# Tuning an antibody against succinate dehydrogenase assembly factor 2

Our target was succinate dehydrogenase assembly factor 2 from Succinimonas, or possibly one domain of it: MITAGRLDSLRWQSRRGMKEIDLMLEPFVNRHIPELPDETVALYEKLLMCSDLELVRYLLRNVVPGDPELREIVELVISCHRKDFPDSAQGLE

Our starting binder was an antibody Fv: VH: EVQLVESGGGLVQPGGSLRLSCAASGFTFGDYFMHWVRQAPGKGLEWVAYILSRRSSTDYADSVKGRFTISADTSKNTAYLQMNSLRAEDTAVYYCARYPVILVPGGPDYFDYWGQGTLVTVSS VL: DIQMTQSPSSLSASVGDRVTITCRASQDINNELAWYQQKPGKAPKLLIYSASSLQSGVPSRFSGSGSGTDFTLTISSLQPEDFATYYCQQDQNLPFTFGQGTKVEIK

Structure prediction before any mutation:
């Protein structure tokens, strides 16, 4: 069970100041992290330690991380985004 | 027309400091990571640092961490590389290059535009 | 860090020849590879991105192939303006790293 303090820290870290990334990470941390196992929360913490350039590449450019742990959490973030915002995926040309 | 113009290179003694500038035009500055890549005489290319001005996001190659600081002035569309504690191995042509934040379909996702470079020589 | 190794370090060829340059990554980089051309005194110029996508304005005689760890740049019919040094670059991970370069000379 994630503590309130840990969750608040992750919310702060999830705001990167890049609109395109924030639209993926903020819903993920607010909607999904509270319901995820501690093992998965640790993967998200690892993802947030990446540079902003790495986050752009993984989340916006579909670059597959070499690290299996990063690959797992990136796939989950993208999957959750598609479930949360299906119209944005279908509205793309 | 996209243009990147480096300036500020020159001759400096070991231990000295130098500040490079990269003036950008022809594109939305905040939509690109601005990078510095250097090339020692007769050698290959080495990535040095990046900045994304919208968030002041930066990262550095290990060889320059703690000695170099990258910054940007968005009002001037200019990136800067402050180089301190310079060493002979920092002698190189320094290029700035852009790297897009968002891909457009069919567009490049690598260093698609480079400046002409500015020479830094660190010598006694 | 991901090390990029190019082969050969240099080659000489005649106008019209097919030229092949290889690049090997020290670990799997999927298709995250670019090729650049650099002429003396000039900045590098992007030729190929994502291993096989041709940059706008680059002649179709240039092509790229490969994935994983082994990549190839091919010039199908070498022209006089193609003598230059060619570099591969991975952007799978920071730090971005480049091959040591391949100098192409025309006989």
């Amino acid at each position: 069970m994630i503590t309130a303090g840990r969750l608040d820290s992750l919310r702060w870290q999830s705001r990167r100041g890049m609109k395109e990334i924030d639209l993926m990470l903020e819903p993920f941390v607010n909607r999904h992290i509270p319901e995820l196992p501690d093992e998965t929360v640790a993967l998200y913490e690892k993802l947030l330690m990446c540079s902003d350039l790495e986050l752009v590449r993984y989340l916006l450019r579909n670059v597959v991380p070499g690290d299996p742990e990063l690959r797992e959490i990136v796939e989950l973030v993208i999957s959750c985004h598609r479930k949360d915002f299906p119209d944005s995926a279908q509205g793309l040309e | 027309e996209v243009q990147l113009v480096e300036s500020g290179g020159g001759l400096v003694q070991p231990g000295g400091s130098l500040r490079l500038s990269c003036a950008a035009s022809g594109f939305t500055f905040g939509d690109y990571f601005m990078h510095w890549v250097r090339q020692a005489p007769g050698k290959g290319l080495e990535w040095v640092a990046y900045i994304l001005s919208r968030r002041s996001s930066t990262d550095y190659a290990d060889s320059v961490k703690g000695r170099f600081t990258i910054s940007a002035d968005t009002s001037k569309n200019t990136a800067y590389l402050q180089m301190n504690s310079l060493r002979a191995e920092d002698t190189a042509v320094y290029y700035c290059a852009r790297y897009p934040v968002i891909l457009v379909p069919g567009g490049p996702d690598y260093f698609d535009y480079w400046g002409q470079g500015t020479l830094v020589t660190v010598s006694s | 860090d991901i090390q990029m190794t190019q082969s050969p370090s240099s080659l000489s060829a005649s106008v019209g020849d097919r030229v092949t340059i290889t690049c090997r990554a020290s670990q799997d980089i999927n298709n995250e590879l670019a090729w650049y051309q650099q002429k003396p005194g000039k900045a590098p110029k992007l030729l190929i991105y994502s291993a096989s996508s041709l940059q706008s304005g680059v002649p179709s005689r240039f092509s790229g192939s490969g994935s994983g760890t082994d990549f190839t740049l091919t010039i199908s019919s070498l022209q006089p303006e193609d003598f230059a040094t060619y570099y591969c670059q991975q952007d799978q991970n920071l730090p971005f790293t480049f091959g040591q370069g391949t100098k192409v000379e025309i006989k």

I'll prefix heavy-chain residues with H: and light-chain residues with L:, numbering sequentially along each chain. Residues without a prefix belong to the target. All structures and outcomes were computed rather than measured, with each mutation's effect inferred from a predicted complex.

The starting site centered on a helical stretch carrying acidic D52, hydrophobic L53 and V56, and basic R57. The antibody also reached a loop bearing R61, V63 and V64, and a separate segment around M18 and E20. Each step was compared with the best design so far, which I'll call the reference.

## 1. H:33 and L:32

We began with F to Y at position H:33 and E to G at L:32. This variant seemed, by prediction, to bind less strongly than the reference.

H:F33, in CDR-H1, had rested against D52, L53 and V56, and L:E32, in CDR-L1, against V63. The variant could not be placed reliably. An added hydroxyl by a hydrophobic patch or a deleted side chain could each have been responsible.

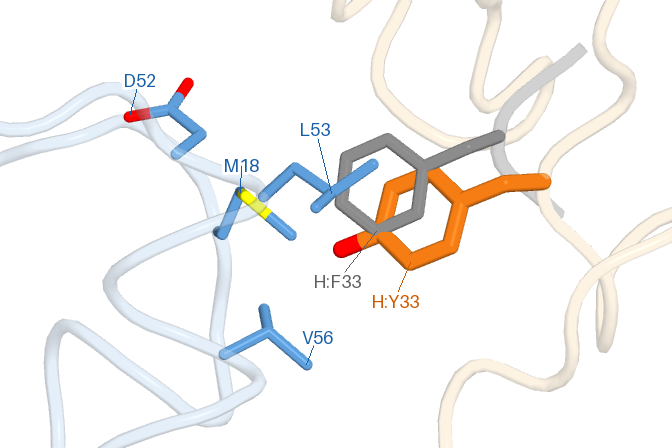
F to Y at H:33 near M18, D52, L53 and V56, with the old side chain gray, the new one orange and target residues blue. Only one of the repeated predictions is pictured each time, with dashes for its possible hydrogen bonds; the description keeps to bonds found in a majority of the models.

## 2. H:50, H:55, H:99 and L:92

Next came Y to H at position H:50, R to Q at H:55, Y to W at H:99 and Q to Y at L:92. The predicted change in binding was a decrease.

In CDR-H2, H:Y50 had hydrogen-bonded to the L53 backbone and H:R55 had formed a salt bridge with D52. H:Y99, in CDR-H3, had bonded to R61, and L:Q92, in CDR-L3, to the V64 backbone. With all these polar groups altered and no dependable pose, I couldn't single one out.

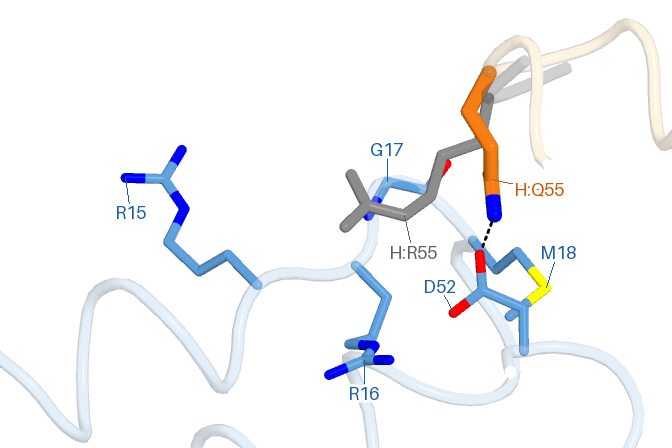
R to Q at H:55, with R15, R16, G17, M18 and D52.

## 3. H:102 and L:94

When I to F at position H:102 and L to F at L:94 were modeled, the complex was destabilized.

H:I102, in CDR-H3, had touched E20, and L:L94, in CDR-L3, had touched L53. Rigid rings may have fitted poorly where branched side chains had sat, but no trustworthy pose emerged to check that.

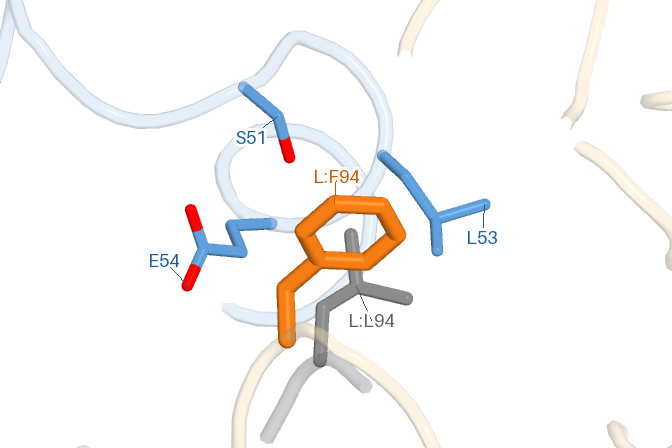
L to F at L:94, with S51, L53 and E54.

## 4. H:33

With F to L at position H:33 alone, predicted binding went down against the reference.

The phenylalanine had covered D52, L53 and V56, and with leucine the binding geometry became uncertain. Leucine is also hydrophobic, so I inferred that the ring's size and flat shape mattered.

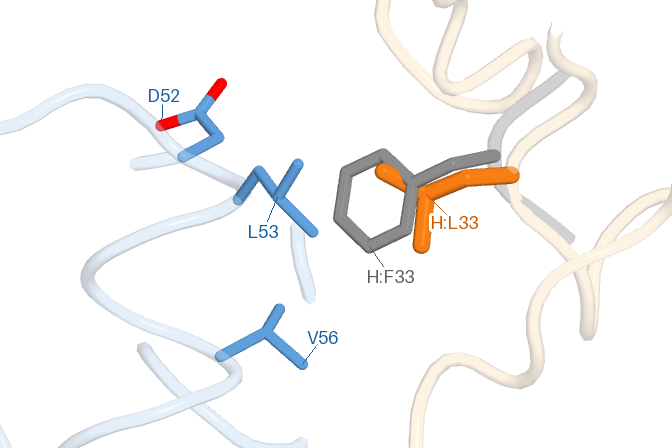
F to L at H:33, with D52, L53 and V56.

## 5. H:102 and L:93

The binder bearing I to L at position H:102 and N to R at L:93 was predicted to far outperform the reference, and it replaced the starting design.

In CDR-L3, L:N93 had only grazed Y58. Arginine, long and positive, formed a salt bridge with E54 and lay against L70. Meanwhile H:102 traded E20 for hydrophobic L60. Nearby, L:Q92 gained hydrogen bonds to Y58, H:Y99 shifted from R61 to R57, and L:L94 left L53. The new charge pair was an appealing explanation, but either mutation could have contributed.

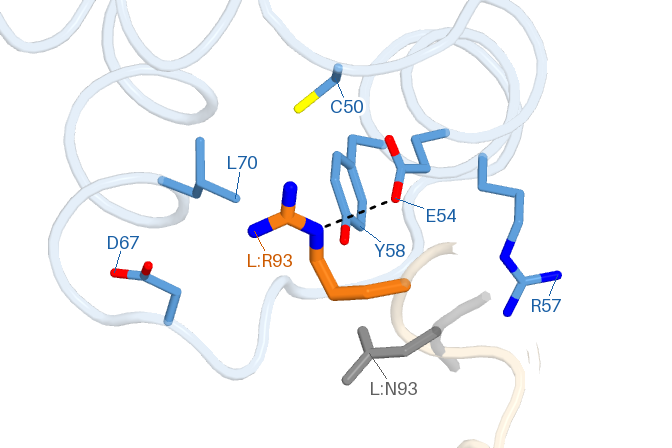
N to R at L:93, with C50, E54, R57, Y58, D67 and L70.

## 6. H:33, H:99, H:100 and L:91

This step combined F to L at position H:33, Y to L at H:99, P to L at H:100 and D to Y at L:91. The variant appeared in the model to bind far less strongly than the reference.

H:Y99 had hydrogen-bonded to R57, and L:D91, in CDR-L3, had salt-bridged it. The H:P100 backbone had held R61. No reliable pose formed. Removing polar partners of R57 probably hurt, although the H:33 leucine was already a liability.

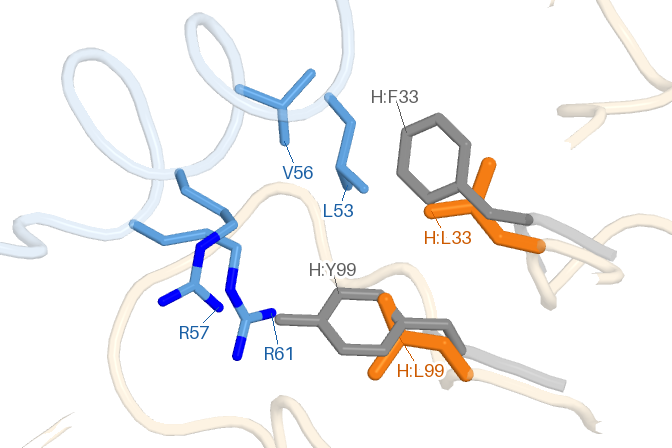
F to L at H:33 and Y to L at H:99, with L53, V56, R57 and R61.

## 7. H:50

For Y to W at position H:50, the predicted change in binding was a large decrease.

Tryptophan still touched L53 but lacked tyrosine's hydrogen bond to its backbone and its contact with S51. Farther away, L:Q92 lost its hold on Y58 and P65. Despite some new contacts elsewhere, the bulkier ring seemed to unsettle the interface while giving up a useful hydroxyl.

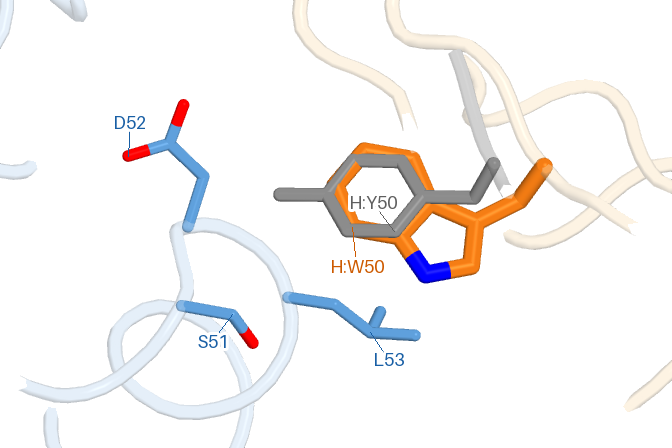
Y to W at H:50, with S51, D52 and L53.

## 8. H:109 and L:93

When D to Q at position H:109 and R to L at L:93 were modeled, the complex was greatly destabilized.

H:D109, in CDR-H3, had paired with R57 and R61, and L:R93 with E54. The variant had no credible pose. Both replacements were neutral, so lost charge pairing was a likely cause, though I couldn't divide the blame.

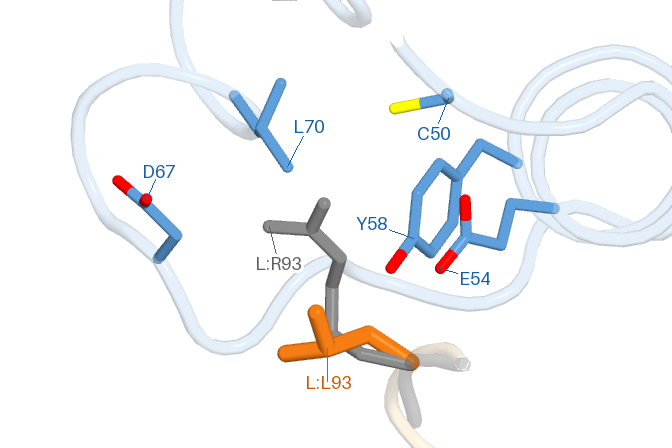
R to L at L:93, with the variant laid onto the earlier design's pose near C50, E54, Y58, D67 and L70.

## 9. H:33 and L:92

With F to L at position H:33 and Q to I at L:92, predicted binding dropped far below the reference.

L:Q92 had hydrogen-bonded to Y58 and the backbones of V64 and G66, while leaning on P65. Isoleucine's side chain cannot make such bonds. However, the pose was unresolved, and the H:33 leucine again clouded the comparison.

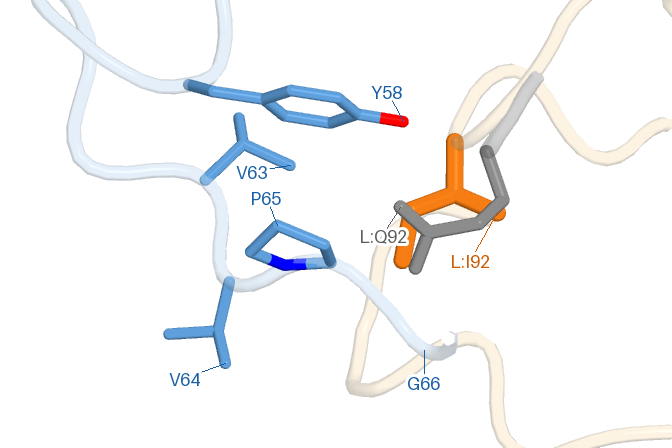
Q to I at L:92, with Y58, V63, V64, P65 and G66.

## 10. H:101, L:32, L:55 and L:92

The binder bearing V to I at position H:101, E to D at L:32, Q to K at L:55 and Q to S at L:92 was predicted to fall far short of the reference.

H:V101 had only brushed V56 and R61, and L:Q55, in CDR-L2, had no lasting contact. L:E32, by now salt-bridged to R57, and L:Q92 both stayed polar but became shorter. They may have lost their reach, though no dependable pose confirmed it.

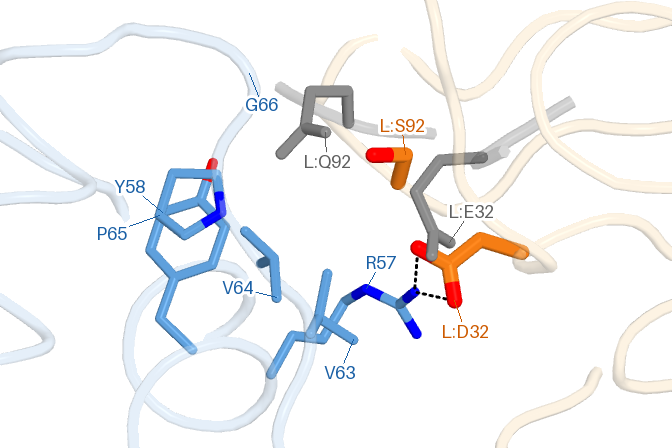
Q to S at L:92 and E to D at L:32, with R57, Y58 and V63 through G66.

## 11. L:93

The variant with R to H at position L:93 seemed, in the prediction, to bind less strongly than the reference.

Histidine still touched E54, but the salt bridge and the L70 contact disappeared, as did L:Q92's bond to G66. Since histidine is shorter and mostly neutral, this isolated mutation suggested that arginine's reach and charge were useful.

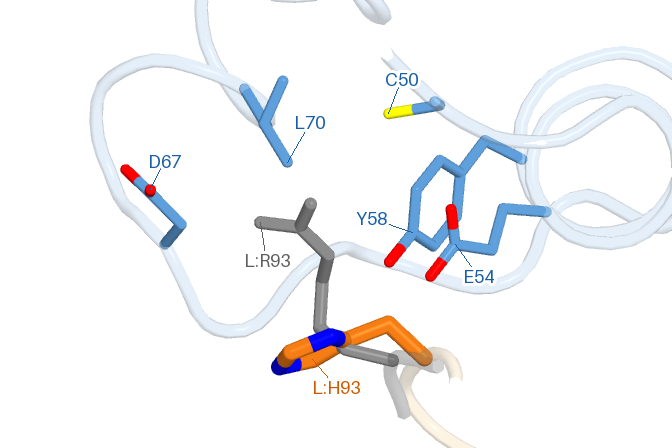
R to H at L:93, with C50, E54, Y58, D67 and L70.

## 12. H:54

For R to N at position H:54, the predicted change in binding was a large increase, and this variant became the reference.

That CDR-H2 arginine had formed a salt bridge with E20. Asparagine made no persistent contact, and neighboring H:R55 let go of G17. The contacts didn't explain the gain. Perhaps removing one of two adjacent positive charges eased repulsion, but that was only my guess.

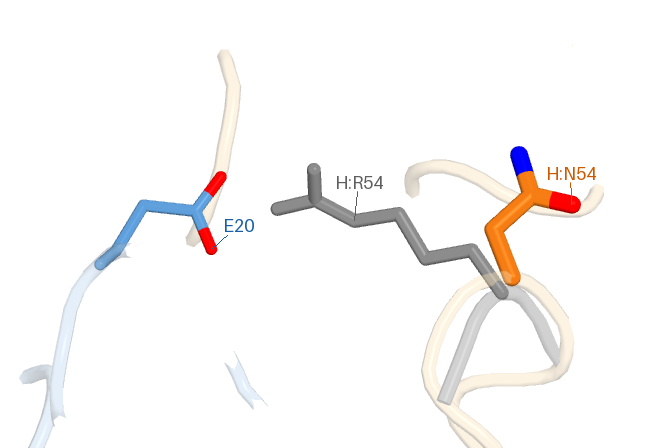
R to N at H:54, with E20.

## 13. H:59, H:99, L:93 and L:96

When D to I at position H:59, Y to R at H:99, R to K at L:93 and F to Y at L:96 were modeled, the complex was strongly destabilized.

H:D59, in CDR-H2, had skimmed S51, and L:F96, in CDR-L3, had met L53. Lysine preserved the charge at L:93, but arginine at H:99 put a positive group where tyrosine had bonded to R57. Repulsion was plausible, though unproven without a reliable pose.

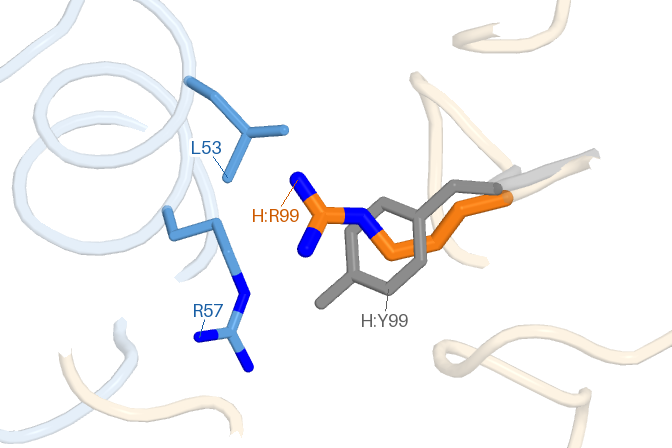
Y to R at H:99, with the variant laid onto the earlier design's pose near L53 and R57.

## 14. H:104, H:108, L:93 and L:96

With V to T at position H:104, P to V at H:108, R to S at L:93 and F to W at L:96, predicted binding was down against the reference.

In CDR-H3, H:104 lost its backbone bond to R61, while H:108 remained without a regular partner. Serine at L:93 gave up the E54 salt bridge and L70. Tryptophan at L:96 kept L53 and added R57, but the added contacts apparently couldn't offset the losses.

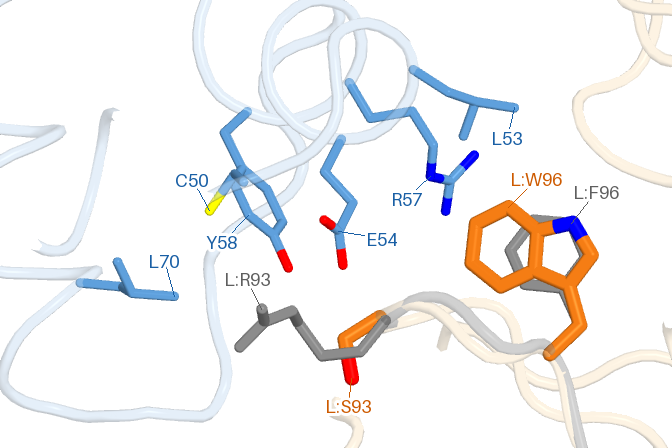
R to S at L:93 and F to W at L:96, with C50, L53, E54, R57, Y58 and L70.

## 15. H:99, H:100, H:105 and H:111

The binder bearing Y to H at position H:99, P to F at H:100, P to D at H:105 and F to L at H:111, all in CDR-H3, was predicted to outperform the reference and took its place.

H:P100 had by then lost regular contact, whereas phenylalanine lay against V56, R57 and R61. An aromatic face suits both valine and the flat ends of arginines. H:H99 gave up tyrosine's bond to R57, and neither H:D105 nor H:L111 engaged the target consistently. Elsewhere, the H:P108 backbone gained R61, while L:R93 left L70 and L:F96 left L53. The new ring was a plausible contributor, but it was never tested alone.

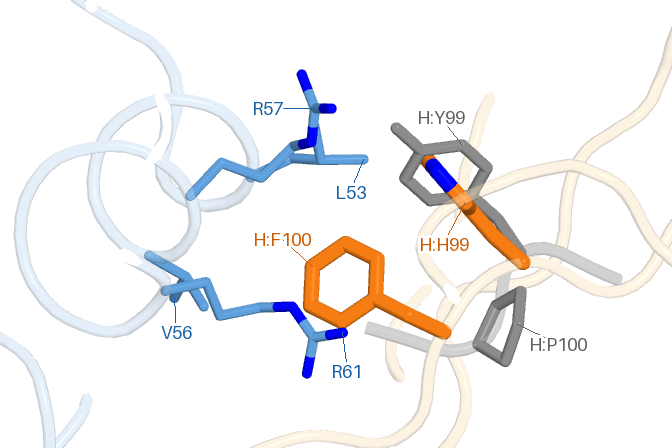
P to F at H:100 and Y to H at H:99, with L53, V56, R57 and R61.

## 16. H:109

The variant with D to E at position H:109 appeared, as modeled, to bind less strongly than the reference.

Glutamate kept the salt bridges to R57 and R61, and L:D28 even gained one with R71. The contacts offered no explanation, though the longer side chain may have been costlier to hold in place.

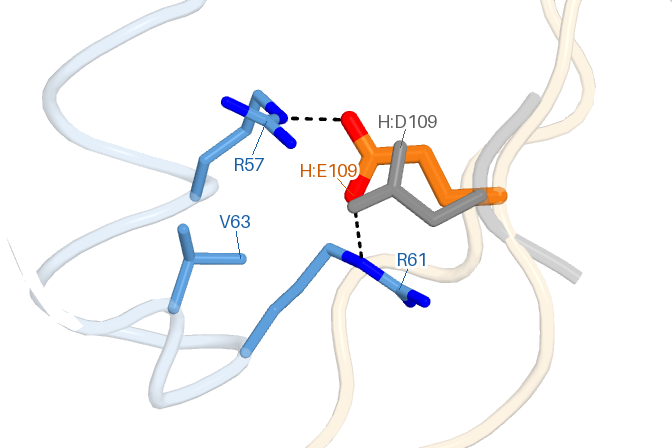
D to E at H:109, with R57, R61 and V63.

## 17. H:52

For L to H at position H:52, the predicted change in binding was a decrease.

This CDR-H2 leucine had nestled against M18, which histidine scarcely reached. Some contacts appeared elsewhere, but H:F33 lost V56 and H:F100 lost V56 and R57. The methionine seemed to prefer an aliphatic neighbor to a polar ring.

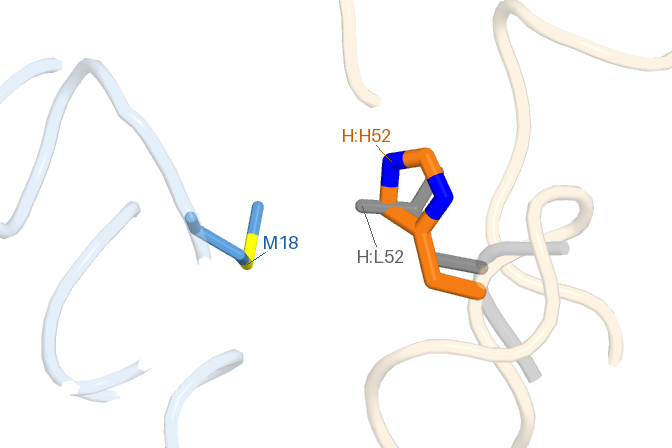
L to H at H:52, with M18.

## 18. H:33, H:52, H:107 and H:109

When F to Y at position H:33, L to P at H:52, G to I at H:107 and D to E at H:109 were modeled, the complex was severely destabilized.

These positions had engaged L53, V56, M18, R57 and R61, and the variant found no convincing pose. Proline could have distorted CDR-H2, and isoleucine could have disturbed the CDR-H3 backbone where glycine had bonded to R61. The glutamate had already been unfavorable alone.

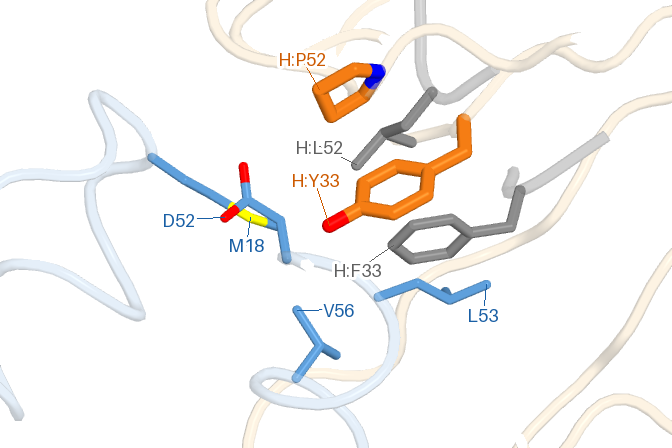
F to Y at H:33 and L to P at H:52, with M18, D52, L53 and V56.

## What this target wants

The best design came from step 15 and also carried the mutations of steps 5 and 12. It had a confidently modeled interface and was predicted to bind far better than the start.

Its sequence was: VH: EVQLVESGGGLVQPGGSLRLSCAASGFTFGDYFMHWVRQAPGKGLEWVAYILSNRSSTDYADSVKGRFTISADTSKNTAYLQMNSLRAEDTAVYYCARHFVLLVDGGPDYLDYWGQGTLVTVSS VL: DIQMTQSPSSLSASVGDRVTITCRASQDINNELAWYQQKPGKAPKLLIYSASSLQSGVPSRFSGSGSGTDFTLTISSLQPEDFATYYCQQDQRLPFTFGQGTKVEIK

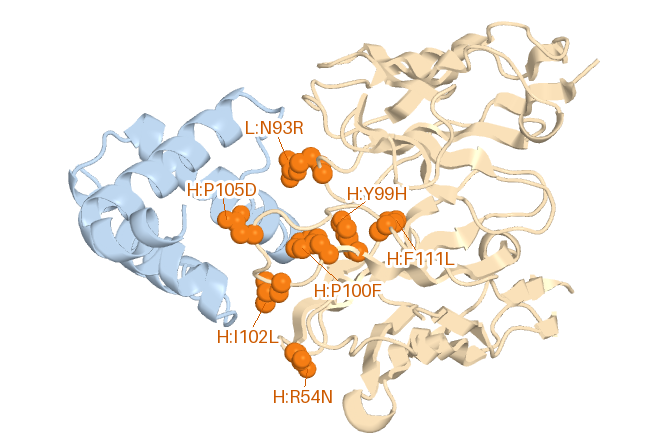
The whole final complex, with the target pale blue, the binder pale orange and side chains that differ from the start as orange spheres.

The predictions favored aromatic cover for L53 and V56, from H:F33, H:Y50 and H:F100, with H:Y50 also bonding to the L53 backbone. They favored leucine at H:52 against M18, joined in the final design by H:L102.

Around that patch, the preferred design matched charges. L:E32, L:D91 and H:D109 paired with R57, while H:D109 and the CDR-H3 backbone held R61. L:R93 paired with E54, and H:R55 with E20. H:S57 hydrogen-bonded to D52, and L:Q92 to Y58 and the V64 backbone.

The clearest things to avoid, each disfavored on its own, were leucine at H:33, tryptophan at H:50, histidine at H:52 or L:93, and glutamate at H:109. At H:54, the predictions strongly favored asparagine over a salt-bridging arginine, so a charge pair alone was no reason to keep a residue.